Q: A proline in one of the target's helices lies right against the binder in the starting model. The target is the small ribosomal subunit protein uS5 from Pseudomonadota, possibly just one domain of it.

Target sequence: MARVEKNQAGDEYIEKLVAVNRVAKVVKGGRQFGFTALTVVGDGRGKVGFGYGKAREVPVAIQKAMQAARKNLSTVSLKNATLHYAVSGRHGATRVHMQPAADGTGLIAGGGMRAVFECAGVRNVLAKSYGSRNPINIVRATMNALNSAQSPDDIAAKRGKSVEEILGQ

The starting design is a 71-residue minibinder: DSNRIFITLLRRLVKAFEDGDVEGIKEVLKEMAKLIRSADDDDKEEFREIYRQFVEYFKEFKKKKEGEEDE

The two are predicted to dock like this:
């Protein structure tokens, strides 16, 4: 099967399956088992989202998670395939910290955070998570941190300043 | 790129489970194991954990399918 690299309208997304877990649910009449799937999807150029799916069968949970991720993409502002500045984020009992890194550093991050960075197009970053190791909380906290990062252009617009004035600060 | 190959195999695996194609599932799992052996260390650990969960799910899938053949 031949693959052709396409423009943004036909671009192939980067997809990662982060976790699949079996879960038990107590219902009338006993115990019912199901599955959850956690995915991250992005275009490698600043768009990234995650999806979480539940189903009684693993294939269905994965399909739901992939669909959810594609519908909820956020745009993250990057500079030279890294962050503009250090940011932190939180979700539940999970806190994350991430900071820009030079070309050649690579992705220094745990699995859930790494998946988000890869899909977003971050190539260089230093990041660490604290607290709960629940993958969904790590992914959510990572997304919260990335979404809080404002580009110099965004800051300049909000402040009524030029980009040069913001970067000189 | 190992992740692109892994996702391609994952899509084939999902299809095989939907079709009830036991031999197709076995074939894809063999290809996944091969990919994991050749993957970079970072990818290898991530792929291996997912692979193990699919192997366990497949065992339960076969038992369920055998039970459905019992009347």
């Amino acid at each position: 099967m031949a693959r052709v690299e396409k423009n943004q309208a036909g671009d192939e997304y980067i997809e990662k399956l982060v976790a699949v877990n079996r879960v038990a649910k107590v219902v009338k009449g006993g115990r019912q088992f199901g599955f959850t799937a956690l995915t991250v999807v992005g275009d490698g150029r600043g768009k990234v989202g995650f999806g979480y799916g539940k189903a009684r069968e693993v294939p269905v949970a994965i399909q739901k998670a992939m669909q959810a991720a594609r519908k909820n993409l956020s745009t993250v502002s990057l500079k030279n395939a890294t962050l503009h500045y250090a940011v932190s984020g939180r979700h539940g009992a999970t806190r994350v910290h991430m900071q820009p890194a030079a070309d050649g550093t690579g992705l220094i991050a745990g699995g859930g955070m790494r998946a988000v960075f890869e899909c977003a197009g971050v190539r260089n970053v230093l990041a660490k998570s604290y607290g709960s190791r629940n993958p969904i909380n790590i992914v959510r906290a990572t997304m919260n941190a990335l979404n809080s990062a404002q580009s110099p252009d965004d800051i300049a617009a909000k402040r009524g300043k030029s980009v040069e004035e913001i970067l000189g600060q | 790129d190992s992740n692109r190959i892994f996702i391609t195999l994952l899509r084939r695996l999902v299809k095989a489970f939907e079709d009830g194609d036991v031999e197709g599932i076995k074939e894809v799992l063999k290809e996944m194991a091969k990919l994991i052996r050749s993957a970079d260390d970072d990818d290898k650990e991530e792929f291996r954990e997912i692979y193990r969960q699919f192997v366990e799910y497949f065992k339960e899938f076969k038992k369920k399918k055998e039970g459905e053949e019992d009347e």

How do the two meet?

A: The binder's first and third helices cover that proline, P59, its helical neighbors and an adjacent strand. All structures and binding effects here are computed predictions, with no experimental measurements behind them. Each step is compared with the running best, initially the starting design.

Q: What does D43Y do in the binder's third helix?

A: It is predicted to destabilize the complex severely. D43 sits near the like charge of the target's E118, but tyrosine leaves no reliable binding pose. Removing that possible repulsion apparently cannot make up for a bulky, uncharged ring.

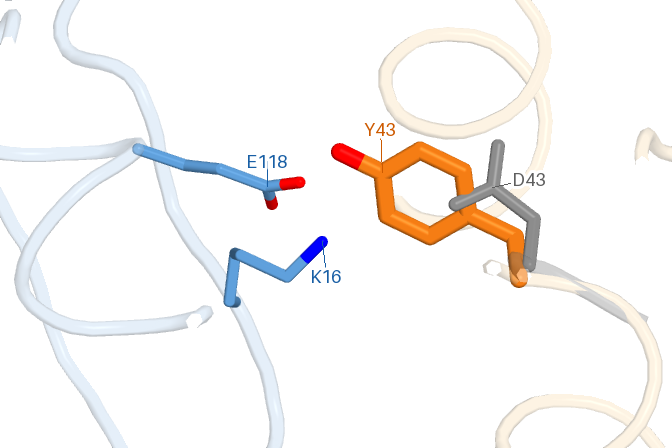
D43Y, overlaid on the earlier pose near K16 and E118, with the old side chain gray, the new one orange and target residues blue. These views use one predicted model apiece and draw its polar contacts as dashes; the text goes by what most predictions agree on, which may be fewer bonds.

Q: And R52K, in the same helix?

A: Predicted stability is essentially unchanged. Neither side chain makes lasting contact with the target, and the positive charge stays. R52 remains.

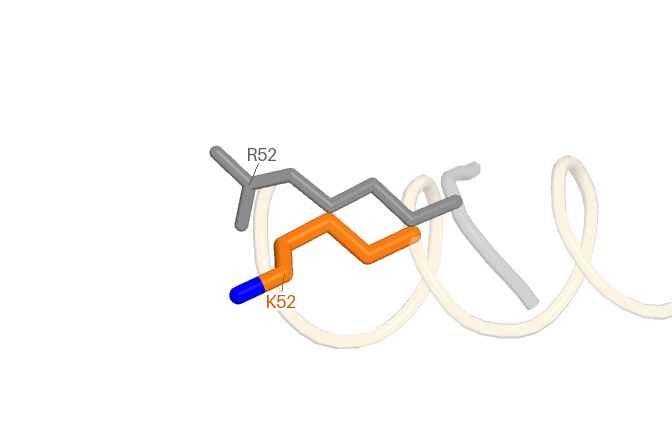
R52K, with no target residue close enough to draw.

Q: How about V14K in the first helix?

A: The swap is predicted to destabilize the complex greatly. V14 rests against the target's P59 and Q63, whereas lysine leaves the binder's placement uncertain. A long, charged side chain probably suits this close nonpolar contact poorly.

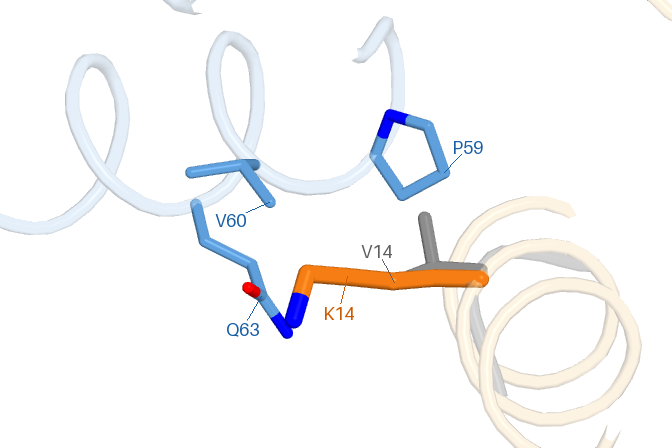
V14K, overlaid on the earlier pose beside target P59, V60 and Q63.

Q: What happens with F54H?

A: A large destabilization is predicted. F54, in the third helix, lies against the target's V58 and I62. Histidine keeps a ring but yields no dependable pose, perhaps because its polar nitrogens find no partners on that greasy surface.

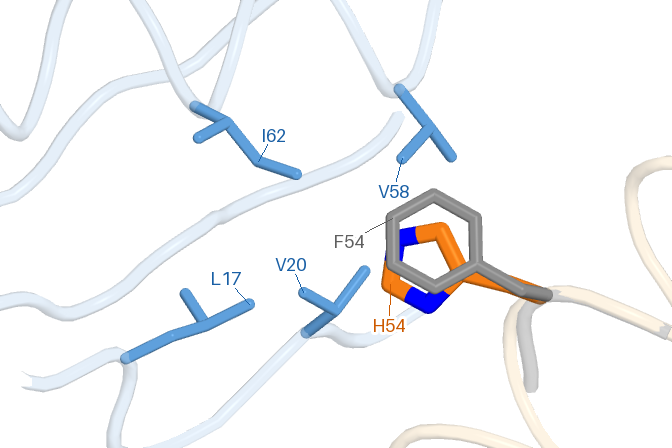
F54H, overlaid on the earlier pose among target L17, V20, V58 and I62.

Q: What about N3Y, at the start of the first helix?

A: This is predicted to destabilize the complex sharply. N3 hydrogen-bonds to the backbone of the target's E15, and with tyrosine the docking becomes uncertain. A compact amide can probably reach that strand in a way the long ring cannot.

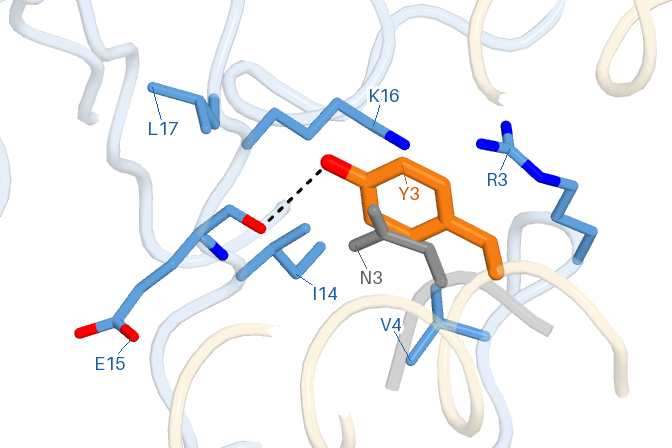
N3Y beside target I14, E15, K16 and L17.

Q: And R4Y next door?

A: The complex is predicted to be heavily destabilized. The binder's R4 touches the target's R3, while the tyrosine variant has no convincing pose. That contact alone does not explain so large an effect.

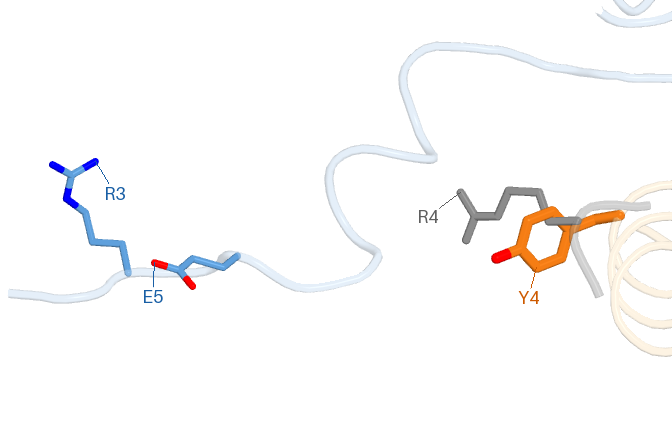
R4Y near target R3 and E5.

Q: Y57F removes a hydroxyl in the third helix. What follows?

A: It is predicted to destabilize the complex markedly. Y57 nestles against the target's F35, V58 and P59, yet phenylalanine gives no trustworthy placement. The hydroxyl seems to matter, though no modelled hydrogen bond shows why.

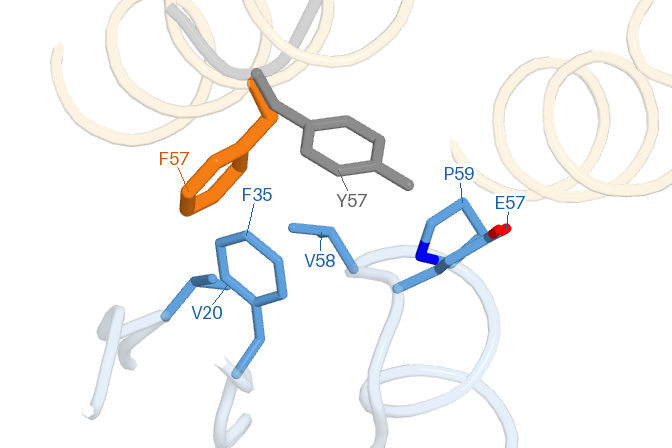
Y57F with target F35, E57, V58 and P59.

Q: What does Q53V do, a turn away?

A: Q53V is predicted to stabilize the complex and joins the running best. Both side chains touch the target's V20, and valine plausibly matches that nonpolar residue better than a flexible, polar glutamine. Elsewhere, the binder's Y57 gains contact with the target's E57, while its I50 loses contact with A19.

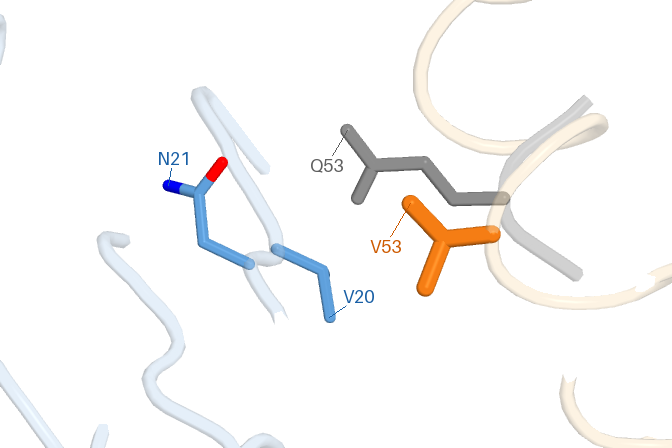
Q53V beside target V20 and N21.

Q: How does R11N fare in the first helix?

A: The prediction is a strongly destabilized complex. R11 forms a salt bridge with the target's E15, despite the like charge of R70 nearby. Asparagine gives no settled pose, presumably because it has neither the charge nor the reach for that bridge.

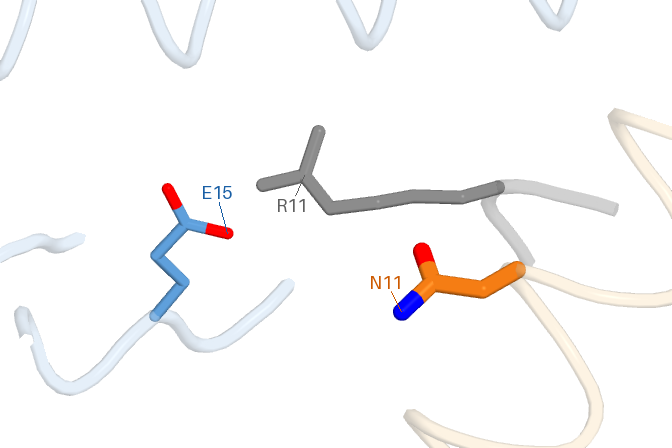
R11N near target E15.

Q: What about Y57L?

A: Leucine is predicted to destabilize the complex drastically. Tyrosine's contacts with the target's F35, E57, V58 and P59 give way to an unresolved placement. Together with Y57F, this suggests that nonpolar bulk alone is insufficient here.

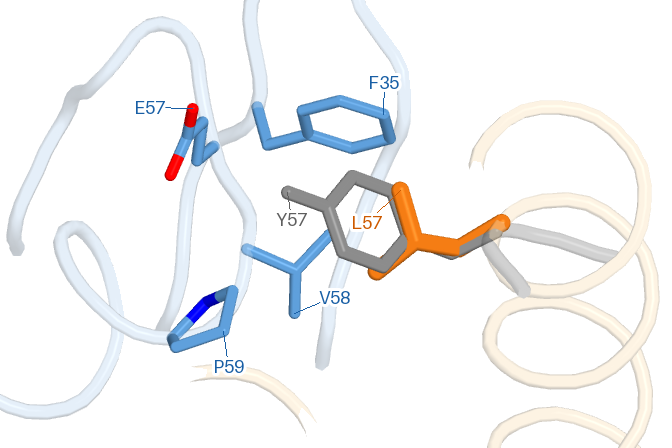
Y57L among target F35, E57, V58 and P59.

Q: And V14I?

A: This swap is predicted to stabilize the complex, so it is carried forward alongside Q53V. Isoleucine keeps valine's contacts with the target's P59 and Q63 and also reaches I62. Its extra carbon probably fills nonpolar space without the charge that lysine brings. The gain comes despite the binder's D42 losing its salt bridge with R114.

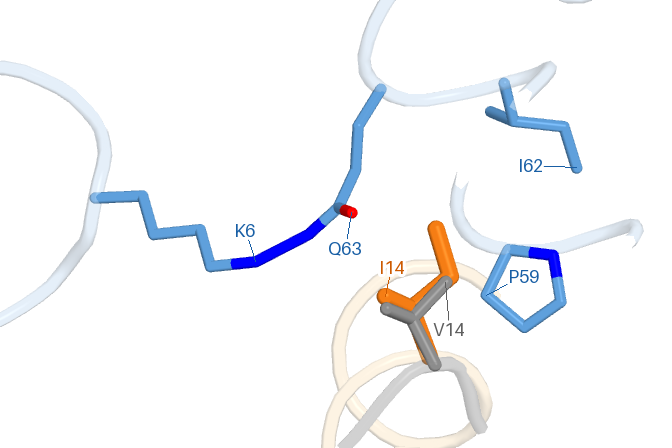
V14I against target P59, I62 and Q63.

Q: What does L10F do, a turn earlier?

A: It is predicted to destabilize the complex substantially. L10 touches the target's L17 and I62, but phenylalanine keeps only I62. The binder's I14 also loses I62, E18 loses its hydrogen bond to Q63, and D43 loses a salt bridge it has by now formed with R114. Although I50 picks up A19 and V20, the larger ring seems to push the interface out of alignment.

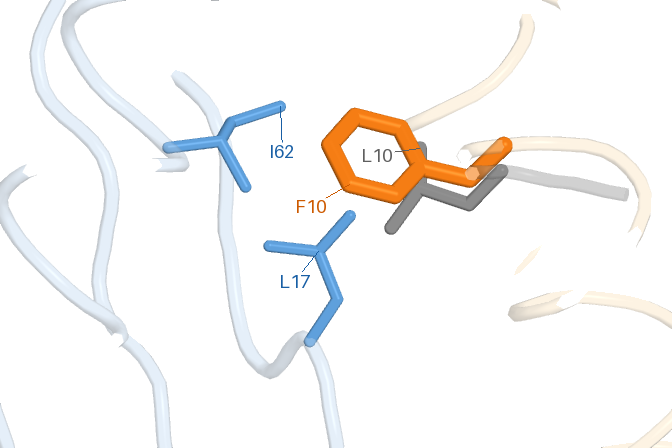
L10F with target L17 and I62.

Q: How about I50L in the third helix?

A: Stabilization is predicted, and L50 enters the running best. Isoleucine touches the target's L17, while leucine touches both L17 and A19. Branching farther from the backbone may let it lie more fully along the strand.

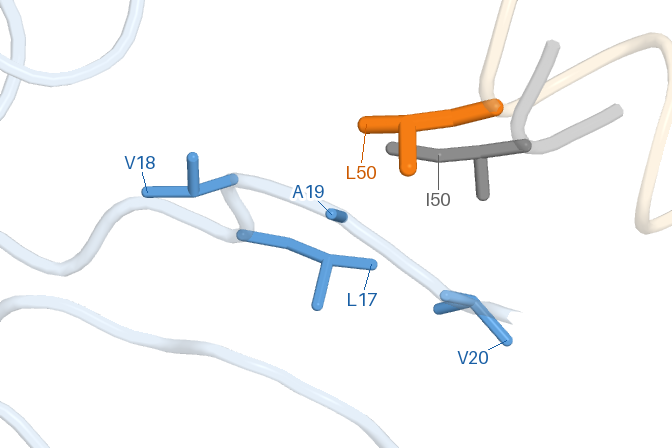
I50L along target L17, V18, A19 and V20.

Q: And L50N at that same position?

A: Predicted stability stays about level, so L50 remains. Asparagine gives up A19, but touches the target's L17 and V20 and hydrogen-bonds to their backbone. The binder's F6 gains contact with L17, and salt bridges shift: D42 pairs with R114 and D43 with K16, while D43 and E46 lose R114. Backbone hydrogen bonds may offset the loss of leucine's nonpolar surface.

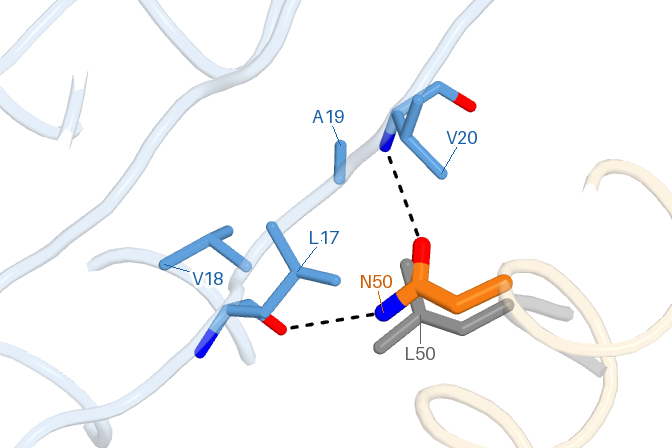
L50N along target L17, V18, A19 and V20.

Q: What comes of D43E?

A: It is predicted to leave the complex about as stable, and D43 stays. Glutamate loses aspartate's salt bridge with the target's R114 and remains near E118. That particular bridge therefore seems dispensable. Given D43Y, keeping the charge or avoiding a ring may count for more.

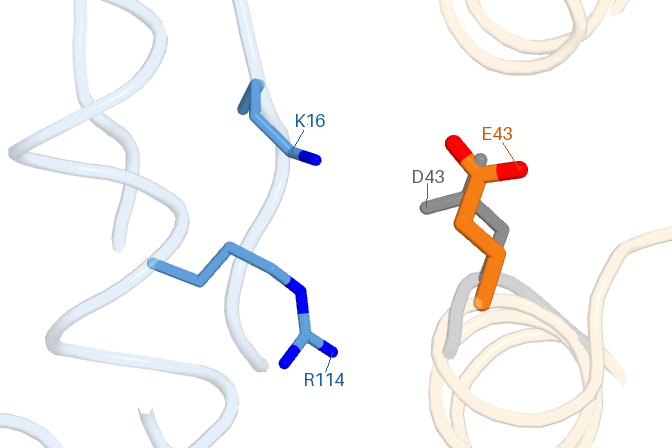
D43E near target K16 and R114.

Q: What about F54L?

A: No clear change in stability is predicted, so F54 is retained. Phenylalanine contacts the target's V58 and I62, whereas leucine only grazes V58. Set beside F54H, this suggests that nonpolar character matters more here than a ring or extensive contact.

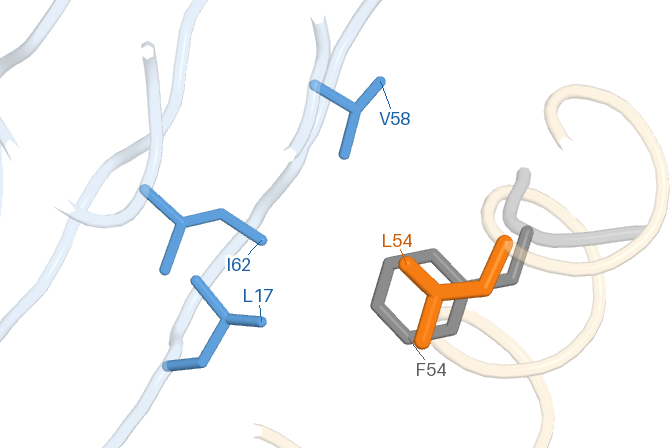
F54L near target L17, V58 and I62.

Q: And F17Y in the first helix?

A: The predicted effect is neutral, and F17 stays. Either ring rests on the target's P59, so the added hydroxyl appears neither to help nor to interfere.

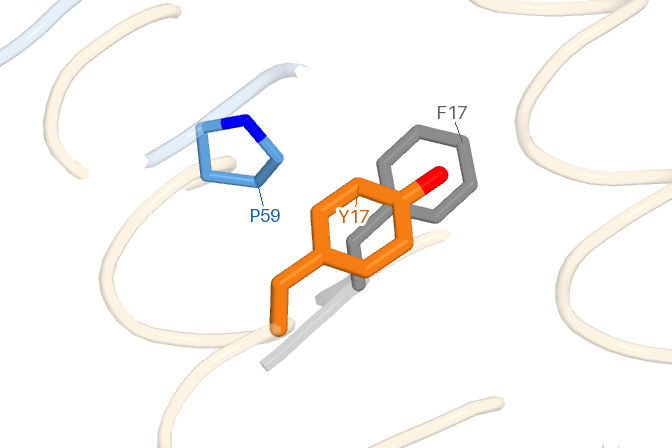
F17Y against target P59.

Q: Which design comes out best overall?

A: The one carrying V14I, I50L and Q53V. It is predicted to form a much more stable complex than the starting design, with a confidently modelled interface.

Final sequence: DSNRIFITLLRRLIKAFEDGDVEGIKEVLKEMAKLIRSADDDDKEEFRELYRVFVEYFKEFKKKKEGEEDE

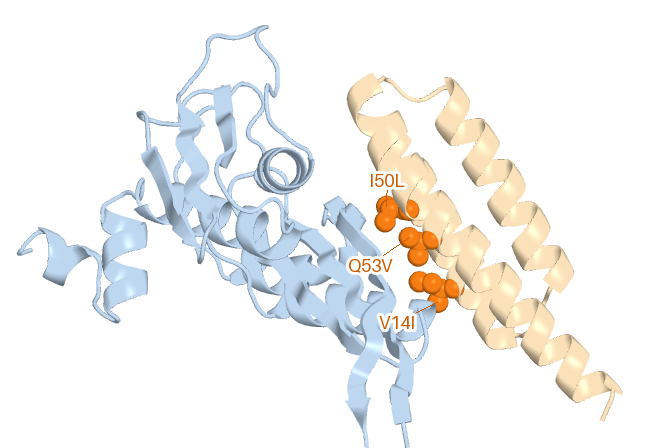
The final complex, with the target pale blue, the binder pale orange and side chains that differ from the start as orange spheres.

Q: What does this target want from a binder?

A: The predictions favor well-fitted nonpolar side chains over the target's L17, V20, V58, P59 and I62. On the binder, that means leucine at 10, isoleucine at 14, valine at 53, and phenylalanine or leucine at 54. Position 17 accepts phenylalanine or tyrosine, while 57 favors tyrosine specifically. Position 50 can meet the strand through either leucine's nonpolar contact or asparagine's backbone hydrogen bonds.

Around this core, they favor keeping the binder's N3 and R11 for the backbone and side chain of the target's E15, and an acidic residue at 43, near R114. E18 supplies a hydrogen bond to Q63, though it is never swapped itself.

They argue against lysine at 14, histidine at 54, phenylalanine at 10, asparagine at 11, phenylalanine or leucine at 57, and tyrosine at 3, 4 or 43. The predicted gains come from modest changes in shape and polarity where the binder already touches the target.